The target is an acyl-CoA thioesterase from Halobacteria.

Target sequence: MSYETTVGVRFRDIDAMGHVNNAVYASYAEQARVDYFADVLGTDLSAVSSVLARIEIDYHRPIELDDGPVTVAVDVPSLGESSLPMTYEISDGDGNLAASVESVQVAYDREAGESVPIPEEWREAIESYHDL

Starting minibinder: HPDYVRKATVTYNGKVVASLEDLGPFEMRVRVDSRLLDRPGVEVVAPEPEEERQGDAFLQRIFEFSNGLEVYAFRTPNGVRLEANDPDATIELQ

Predicted complex (target, then binder):
């Protein structure tokens, strides 16, 4: 089952071309990830050190200021030992798919400079939520 | 059109780390991957409003890698363009 949340489109999100800046779509996905961690894991994203190792964005339709709020549907298709792949479907206020995002977060010890296992309680919560 | 760039790719240390592809009106494909770098991690950053227009180019986004590499993604009248802050990065255009 997909997790859904909404993110407001702000005036500052709009670039000189009148559309949501393409970089801001990553911010919508990031906000949805924060909401996911709070609602599904009961934790703050900053509570565990991680890095964004990969992001892929397919842009389908522009979003303008009056097209919000956006809905972000978040899914976790699988879990690695240290990696958390996530998918995001960003839809405008009319339900049109505006962007598809895929990301991989990696649990990471910044001081040691190496990946670490995903916390077991995270694994259990994610697997339970998505029935993995 | 032979001078129109539809895809730009950045290679760093022999590994593809970013690409930007123009697929048509309002359609674009972005790929960013730091996993093969010695220090993985990337942030996607929106430029400040005063940084967006640079001559006839429009800076759409900046990829800030944890190893210090920065890749700048532009839209121009002649297609897409990527630039990097590190001379060891190789940029290929199609």
């Amino acid at each position: 089952m997909s997790y859904e949340t909404t993110v407001g489109v702000r005036f500052r999100d709009i670039d000189a071309m009148g559309h949501v800046n393409n970089a801001v779509y990553a911010s919508y996905a990031e906000q949805a990830r924060v909401d996911y961690f709070a609602d599904v894991l009961g934790t703050d994203l900053s509570a565990v050190s991680s890095v964004l190792a990969r992001i892929e964005i397919d842009y389908h339709r522009p979003i303008e200021l009056d097209d919000g709020p956006v809905t972000v549907a978040v899914d976790v298709p699988s879990l690695g030992e240290s990696s958390l792949p996530m998918t995001y479907e960003i839809s405008d206020g009319d339900g049109n798919l505006a962007a598809s995002v895929e990301s991989v977060q990696v649990a990471y010890d910044r001081e040691a400079g190496e990946s670490v296992p995903i916390p077991e309680e995270w694994r259990e919560a994610i697997e339970s939520y998505h029935d993995l | 059109h032979p001078d129109y760039v539809r895809k730009a790719t950045v290679t760093y240390n022999g590994k593809v780390v970013a690409s930007l592809e123009d697929l048509g009106p309002f359609e674009m494909r972005v790929r960013v991957d730091s996993r093969l770098l010695d220090r993985p991690g990337v942030e996607v950053v929106a430029p400040e409003p005063e940084e967006e227009r640079q001559g006839d180019a429009f800076l759409q986004r900046i990829f800030e890698f944890s190893n210090g590499l920065e890749v700048y993604a532009f839209r121009t009248p002649n297609g897409v363009r990527l630039e990097a802050n590190d001379p060891d990065a190789t940029i290929e255009l199609q």

Every structure and binding outcome here is predicted by computer rather than measured.

## Trial 1: Met28→Gln and Val30→Leu

Binder residues Met28 and Val30 share a strand that pairs with the target's, and both rest against target Tyr59. What happens with glutamine and leucine in their place?

Prediction: The modelled interface improves, and both swaps are kept. Gln28 adds a hydrogen bond to target Asn22, Leu30 sits against target Ile57, and the backbone pairing survives. Either swap could be responsible.

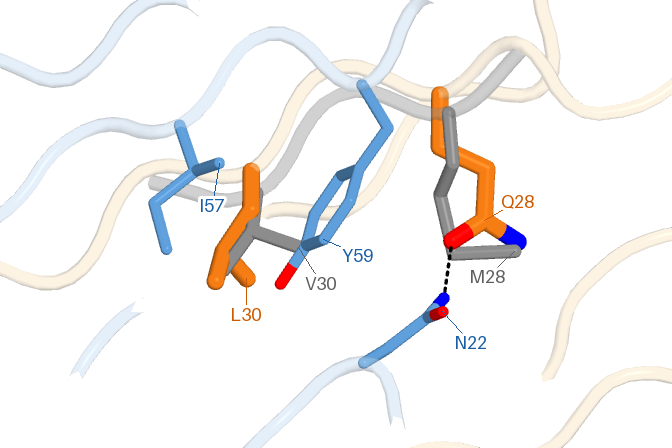
Met28→Gln and Val30→Leu, with old side chains in gray, new ones in orange, and target Asn22, Ile57 and Tyr59 in blue. Only one of the repeated predictions is pictured each time, with dashes for its possible hydrogen bonds; only those that persist from model to model count as bonds in the text.

## Trial 2: Gly41→Val

Gly41, in a binder loop, only grazes target Val51 and Leu52. How does valine fare here?

Prediction: Predicted affinity falls sharply, so glycine stays. Val41 meets target Val51, but contacts with target His60 and Ala16 are lost elsewhere. The loop may need glycine's small size or flexibility.

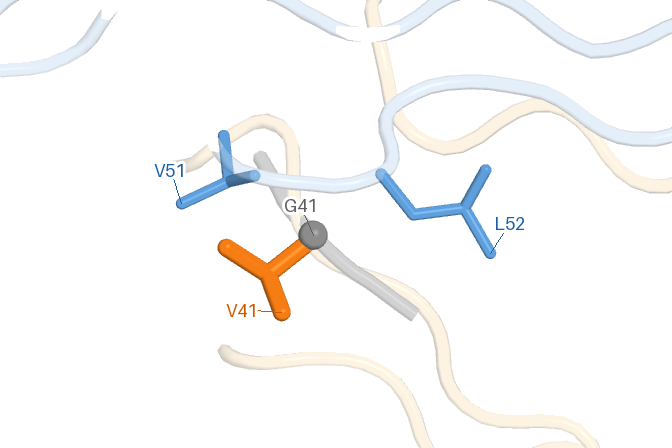
Gly41→Val beside target Val51 and Leu52.

## Trial 3: Gln28→His

The binder's Gln28 hydrogen-bonds to target Asn22 and leans on target Tyr59. What does histidine, another polar residue, do?

Prediction: Predicted binding is greatly reduced. His28 holds on to Tyr59 but loses the Asn22 bond, and contacts with the target's Asp15–Met17 loop thin out. The ring probably cannot place a bonding atom where glutamine's amide does.

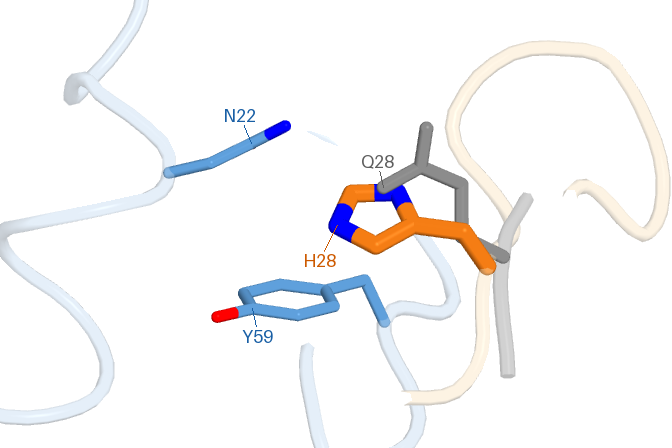
Gln28→His with target Asn22 and Tyr59.

## Trial 4: Glu52→Lys and Phe58→Ala

Binder Glu52, in a loop, touches target Asp15 and bonds to the backbone of Ala16, while the binder's strand residue Phe58 covers both, along with target Met17. What follows from reversing the charge and trimming the ring?

Prediction: The pair comes out far behind the best design so far. Neither new residue makes steady contact, the binder shifts, and its Pro40 leaves target Tyr108. This patch likely helps seat the binder, though the swaps' effects cannot be separated.

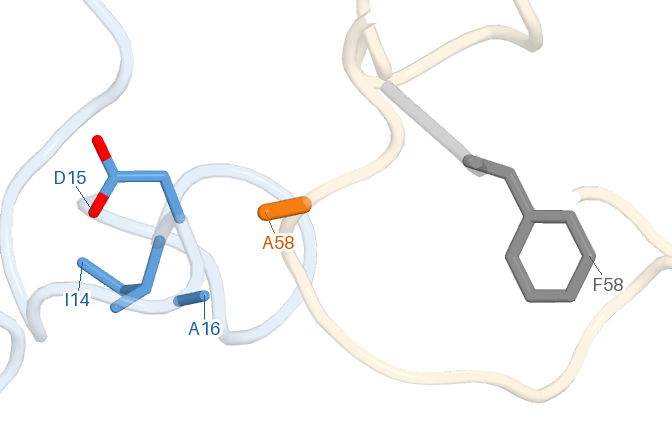
Phe58→Ala near target Ile14, Asp15 and Ala16, with the old binder laid onto the new pose.

## Trial 5: Gln28→Tyr

Binder Gln28 still links target Asn22 and Tyr59. How does tyrosine, a ring tipped with a hydroxyl, compare?

Prediction: The swap is predicted to destabilize the complex and is dropped. Tyr28 retains the Tyr59 contacts without bonding to Asn22, perhaps because its hydroxyl sits too far out.

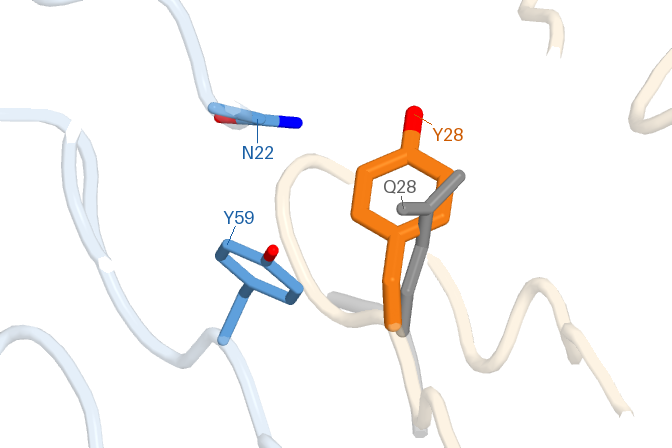
Gln28→Tyr with target Asn22 and Tyr59.

## Trial 6: Ser66→Thr and Glu70→Thr

Neither Ser66, in a binder loop, nor Glu70, on a binder strand, steadily touches the target. What does threonine at both positions change?

Prediction: Predicted affinity rises, and both swaps carry forward. The threonines make no steady target contact either, so contacts do not explain the gain. Threonine's preference for strands might help the binder's own fold at position 70.

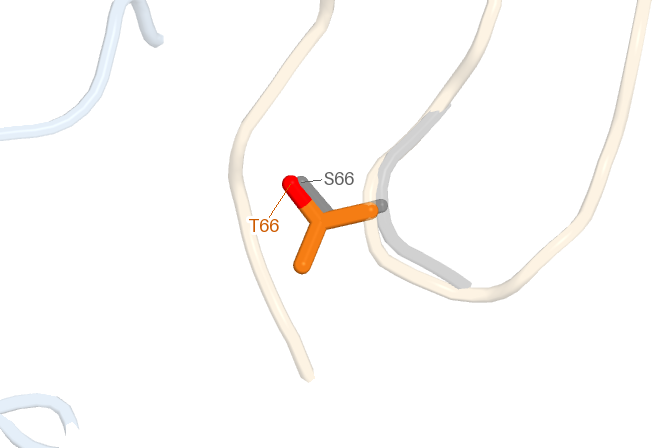
Ser66→Thr, with no target residue close enough to draw.

## Trial 7: Gln28→Phe and Arg53→Met

Binder Gln28 bonds to target Asn22, while Arg53, in a binder loop, brushes target Ala16 and Met17. What if both become hydrophobic?

Prediction: The modelled interface deteriorates badly. Phe28 stays with target Tyr59 but cannot bond to Asn22, Met53 finds no steady partner, and binder Val44 leaves target Ala23 and Ala26. The missing bond is a plausible cause, though Met53 may contribute.

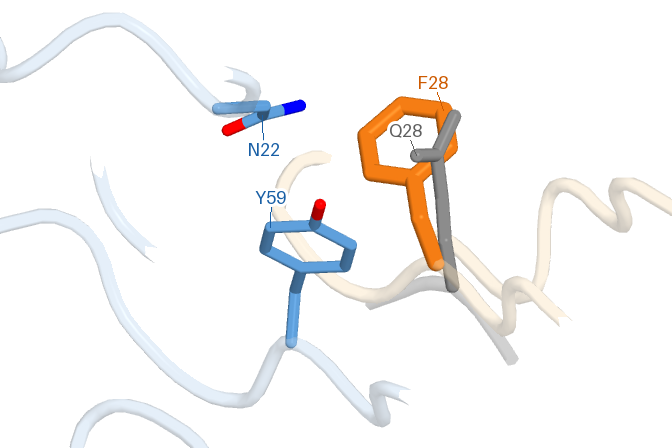
Gln28→Phe with target Asn22 and Tyr59.

## Trial 8: Arg31→Glu and Gln60→Phe

On the binder's strands, Arg31 forms a salt bridge with target Glu56, and Gln60 lies against target Asn22. How do an acid and an aromatic ring perform there?

Prediction: Predicted affinity falls steeply. Glu31 bridges to target Arg54 but sits near the like-charged Glu56, which binder Arg29 now engages. Phe60 has no steady contact, and binder Gln28 loses its Asn22 bond. Repulsion and the lost contacts may both matter.

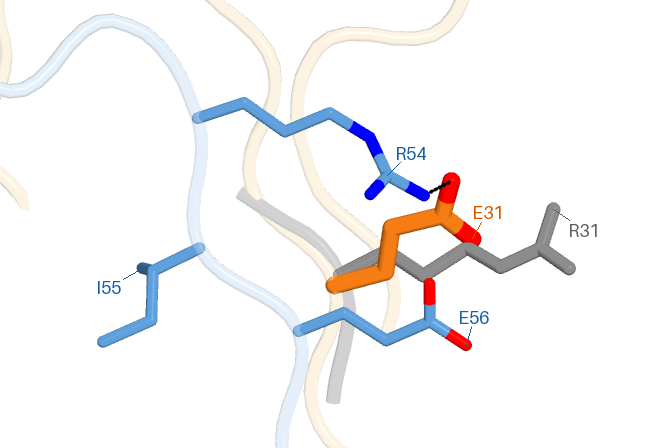
Arg31→Glu opposite target Arg54, Ile55 and Glu56.

## Trial 9: Gln28→Leu

Leucine is close in size to binder Gln28, the partner of target Asn22 and Tyr59. What does this exchange bring?

Prediction: Leucine comes out far behind in the prediction. The Tyr59 contacts persist, but the Asn22 bond goes, and binder Val44 again parts from target Ala23 and Ala26. Glutamine's amide appears to matter more than its bulk.

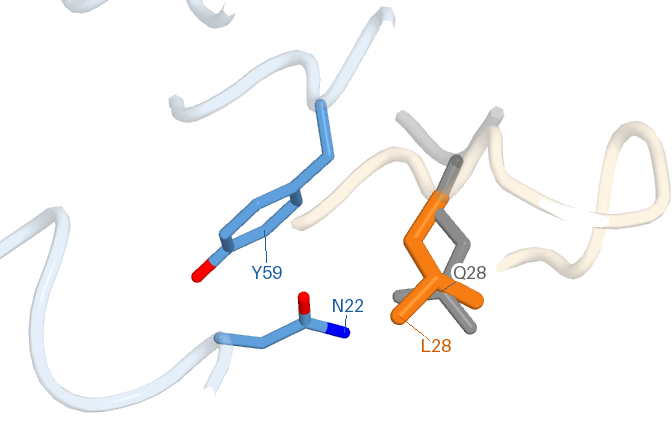
Gln28→Leu with target Asn22 and Tyr59.

## Trial 10: Pro40→Ala

Pro40, in a binder loop, nestles against target Tyr108. What is the effect of alanine?

Prediction: The swap is predicted to destabilize the complex severely. Ala40 makes no steady target contact. Proline stiffens loops and sits well on aromatic rings, and either property could be missed here.

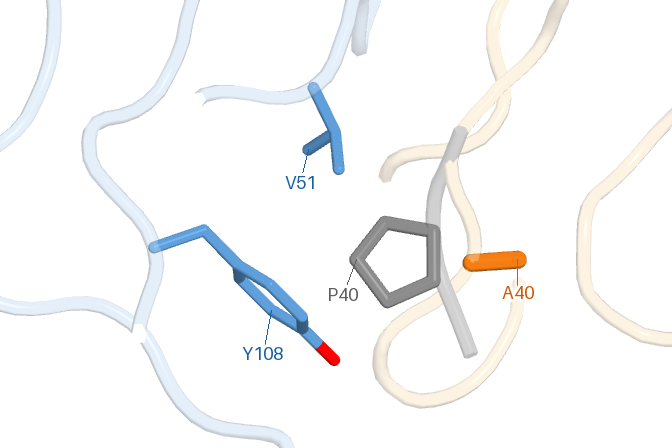
Pro40→Ala near target Val51 and Tyr108.

## Trial 11: Glu52→Asn

Binder Glu52 reaches target Asp15 and the backbone of Ala16. How does a shorter, neutral side chain do?

Prediction: Predicted binding is reduced, so glutamate remains. Asn52 has no steady partner, and binder Phe58 loses touch with target Ala16 and Met17. Holding this target loop seems to take glutamate's reach or charge.

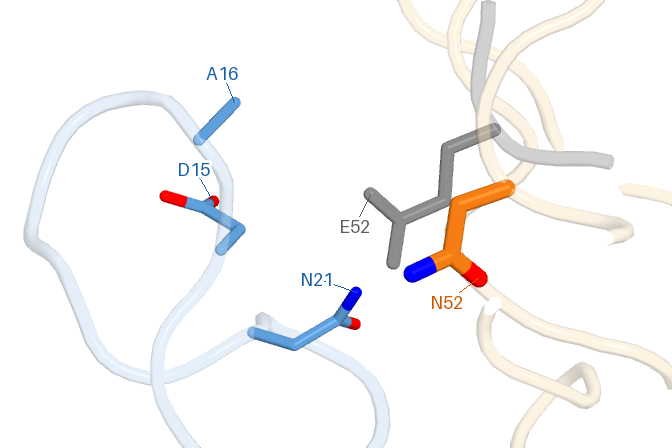
Glu52→Asn near target Asp15, Ala16 and Asn21.

## Trial 12: Arg61→Phe

Arg61, on a binder strand, lies against target Asn22, Ala23 and Tyr59, and hydrogen-bonds to that tyrosine. What happens when it becomes phenylalanine?

Prediction: Predicted binding is improved, and Phe61 joins the best design so far. It touches the same residues without the hydrogen bond. A rigid, nonpolar ring may fill this space better while avoiding the cost of partly burying a charge.

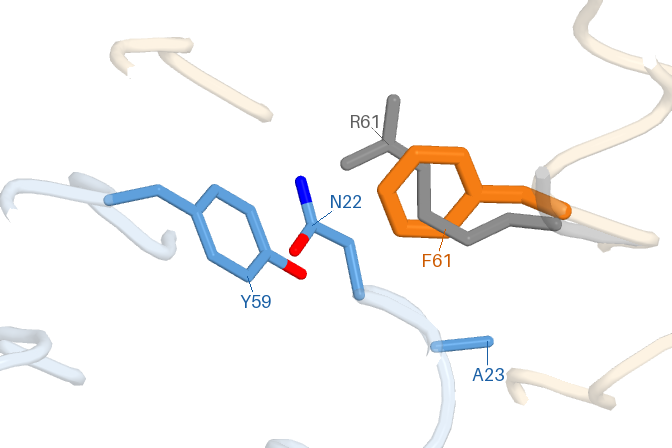
Arg61→Phe against target Asn22, Ala23 and Tyr59.

## Trial 13: Gly41→Ala and Phe61→Trp

Binder Gly41 skims target Val51 and Leu52, and binder Phe61 meets target Asn22, Ala23 and Tyr59. What if both grow?

Prediction: The modelled interface deteriorates sharply. Ala41 contacts Val51 and Trp61 adds a hydrogen bond to Tyr59, but binder Pro40 separates from target Tyr108, among other losses. Crowding at either site is possible, and at position 41 it would echo the valine result.

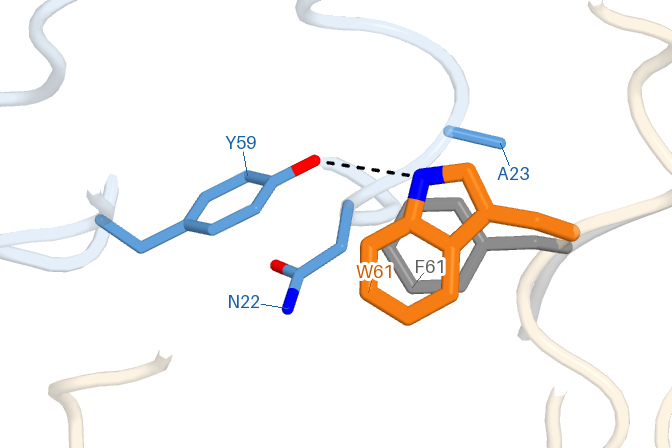
Phe61→Trp against target Asn22, Ala23 and Tyr59.

## Trial 14: Pro47→Val

The binder's loop residue Pro47 makes only glancing contact with target Asn21. Does valine make a difference?

Prediction: Predicted affinity falls, and proline stays. Val47 has no steady contact, and binder Val44 leaves target Ala23, although binder Glu52 gains a bond to Asn21. Proline may serve mainly to shape the loop.

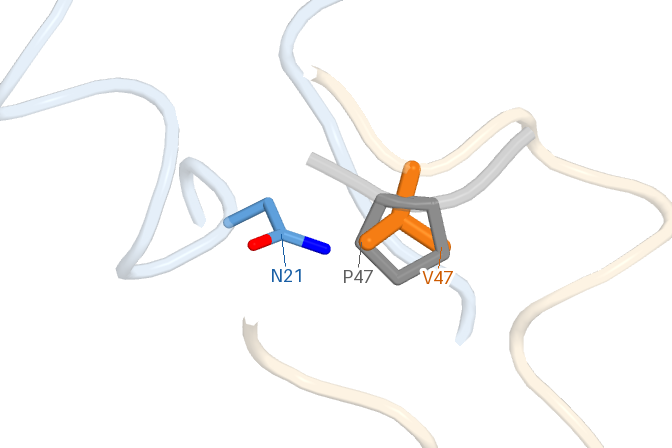
Pro47→Val near target Asn21.

## Trial 15: Ser34→Tyr

Just past the binder's pairing strand, Ser34 bonds to the backbone of target Ala53 through both its own backbone and its hydroxyl. What does tyrosine do here?

Prediction: It comes out behind the best design so far. Tyr34 keeps only the backbone bond, and new contacts elsewhere with target Val51 and Tyr108 do not compensate. Serine's short side chain probably puts the hydroxyl at the distance needed.

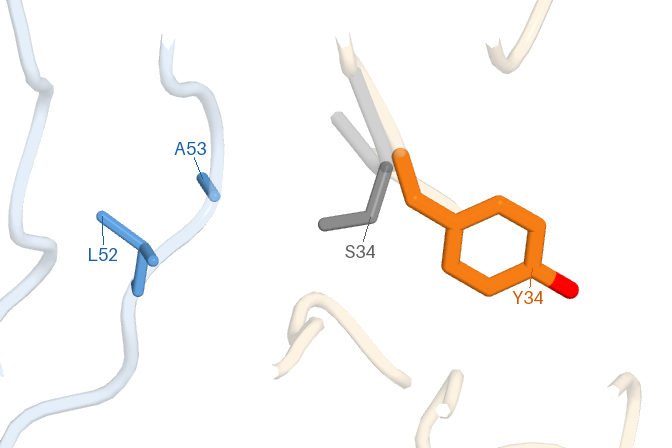
Ser34→Tyr beside target Leu52 and Ala53.

## Trial 16: Leu30→Glu and Ser34→Val

Binder Leu30 meets target Ile57 through backbone and side chain, while binder Ser34 bonds to target Ala53. What if the first turns charged and the second nonpolar?

Prediction: Predicted binding is strongly reduced, and neither swap is kept. Glu30 touches target Tyr59 but no longer pairs with Ile57, and Val34 hardly reaches Ala53. Disrupted strand pairing is the likely cause, with each swap's share unknown.

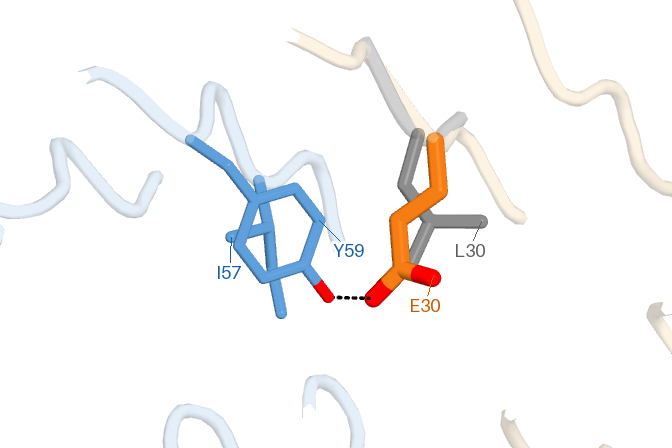
Leu30→Glu near target Ile57 and Tyr59.

## What the target wants

The best design overall comes from trial 12 and is far ahead of the start in the prediction, with a confidently modelled interface. It carries Met28→Gln, Val30→Leu, Arg61→Phe, Ser66→Thr and Glu70→Thr.

Final sequence: HPDYVRKATVTYNGKVVASLEDLGPFEQRLRVDSRLLDRPGVEVVAPEPEEERQGDAFLQFIFEFTNGLTVYAFRTPNGVRLEANDPDATIELQ

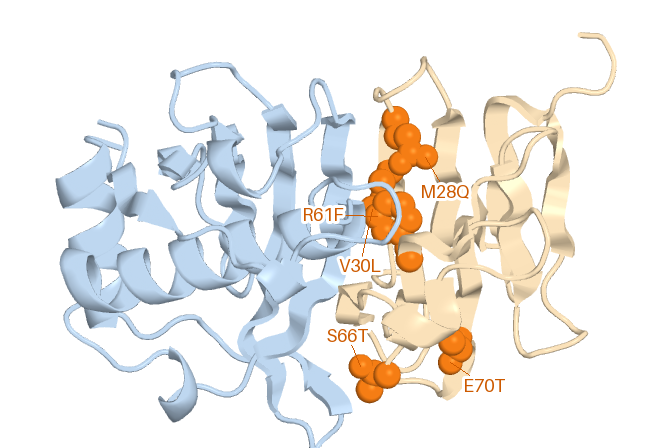
The final complex, with the target in pale blue, the binder in pale orange and side chains that differ from the start as orange spheres.

The predictions favor a binder whose residues 28–34 pair along the target's Ala53–Tyr59 strand, with binder Val42 extending the pairing to target Leu52. Position 28 does best with glutamine, the only residue tried there that bonds to target Asn22. Hydrophobic binder residues Leu30 and Val32 meet target Ile57 and Ile55, binder Arg29 and Arg31 complement the target's acidic Glu56 and Asp58, and a small hydroxyl at position 34 bonds to target Ala53.

Around that strand, the predictions favor phenylalanine at binder position 61, against target Asn22, Ala23 and Tyr59. They also favor keeping binder Glu52 and Phe58 on the target's Asp15–Met17 loop, binder Pro40 on target Tyr108, and Gly41 and Pro47 in the binder's loops. The threonines at 66 and 70 are favored as a pair, for reasons the contacts leave open.

The predictions argue against rings or leucine at binder position 28, added bulk at 34 or 41, and replacing Pro40, Pro47 or Glu52. Acidic residues at 30 and 31 also look unfavorable, though each is tried only alongside another swap.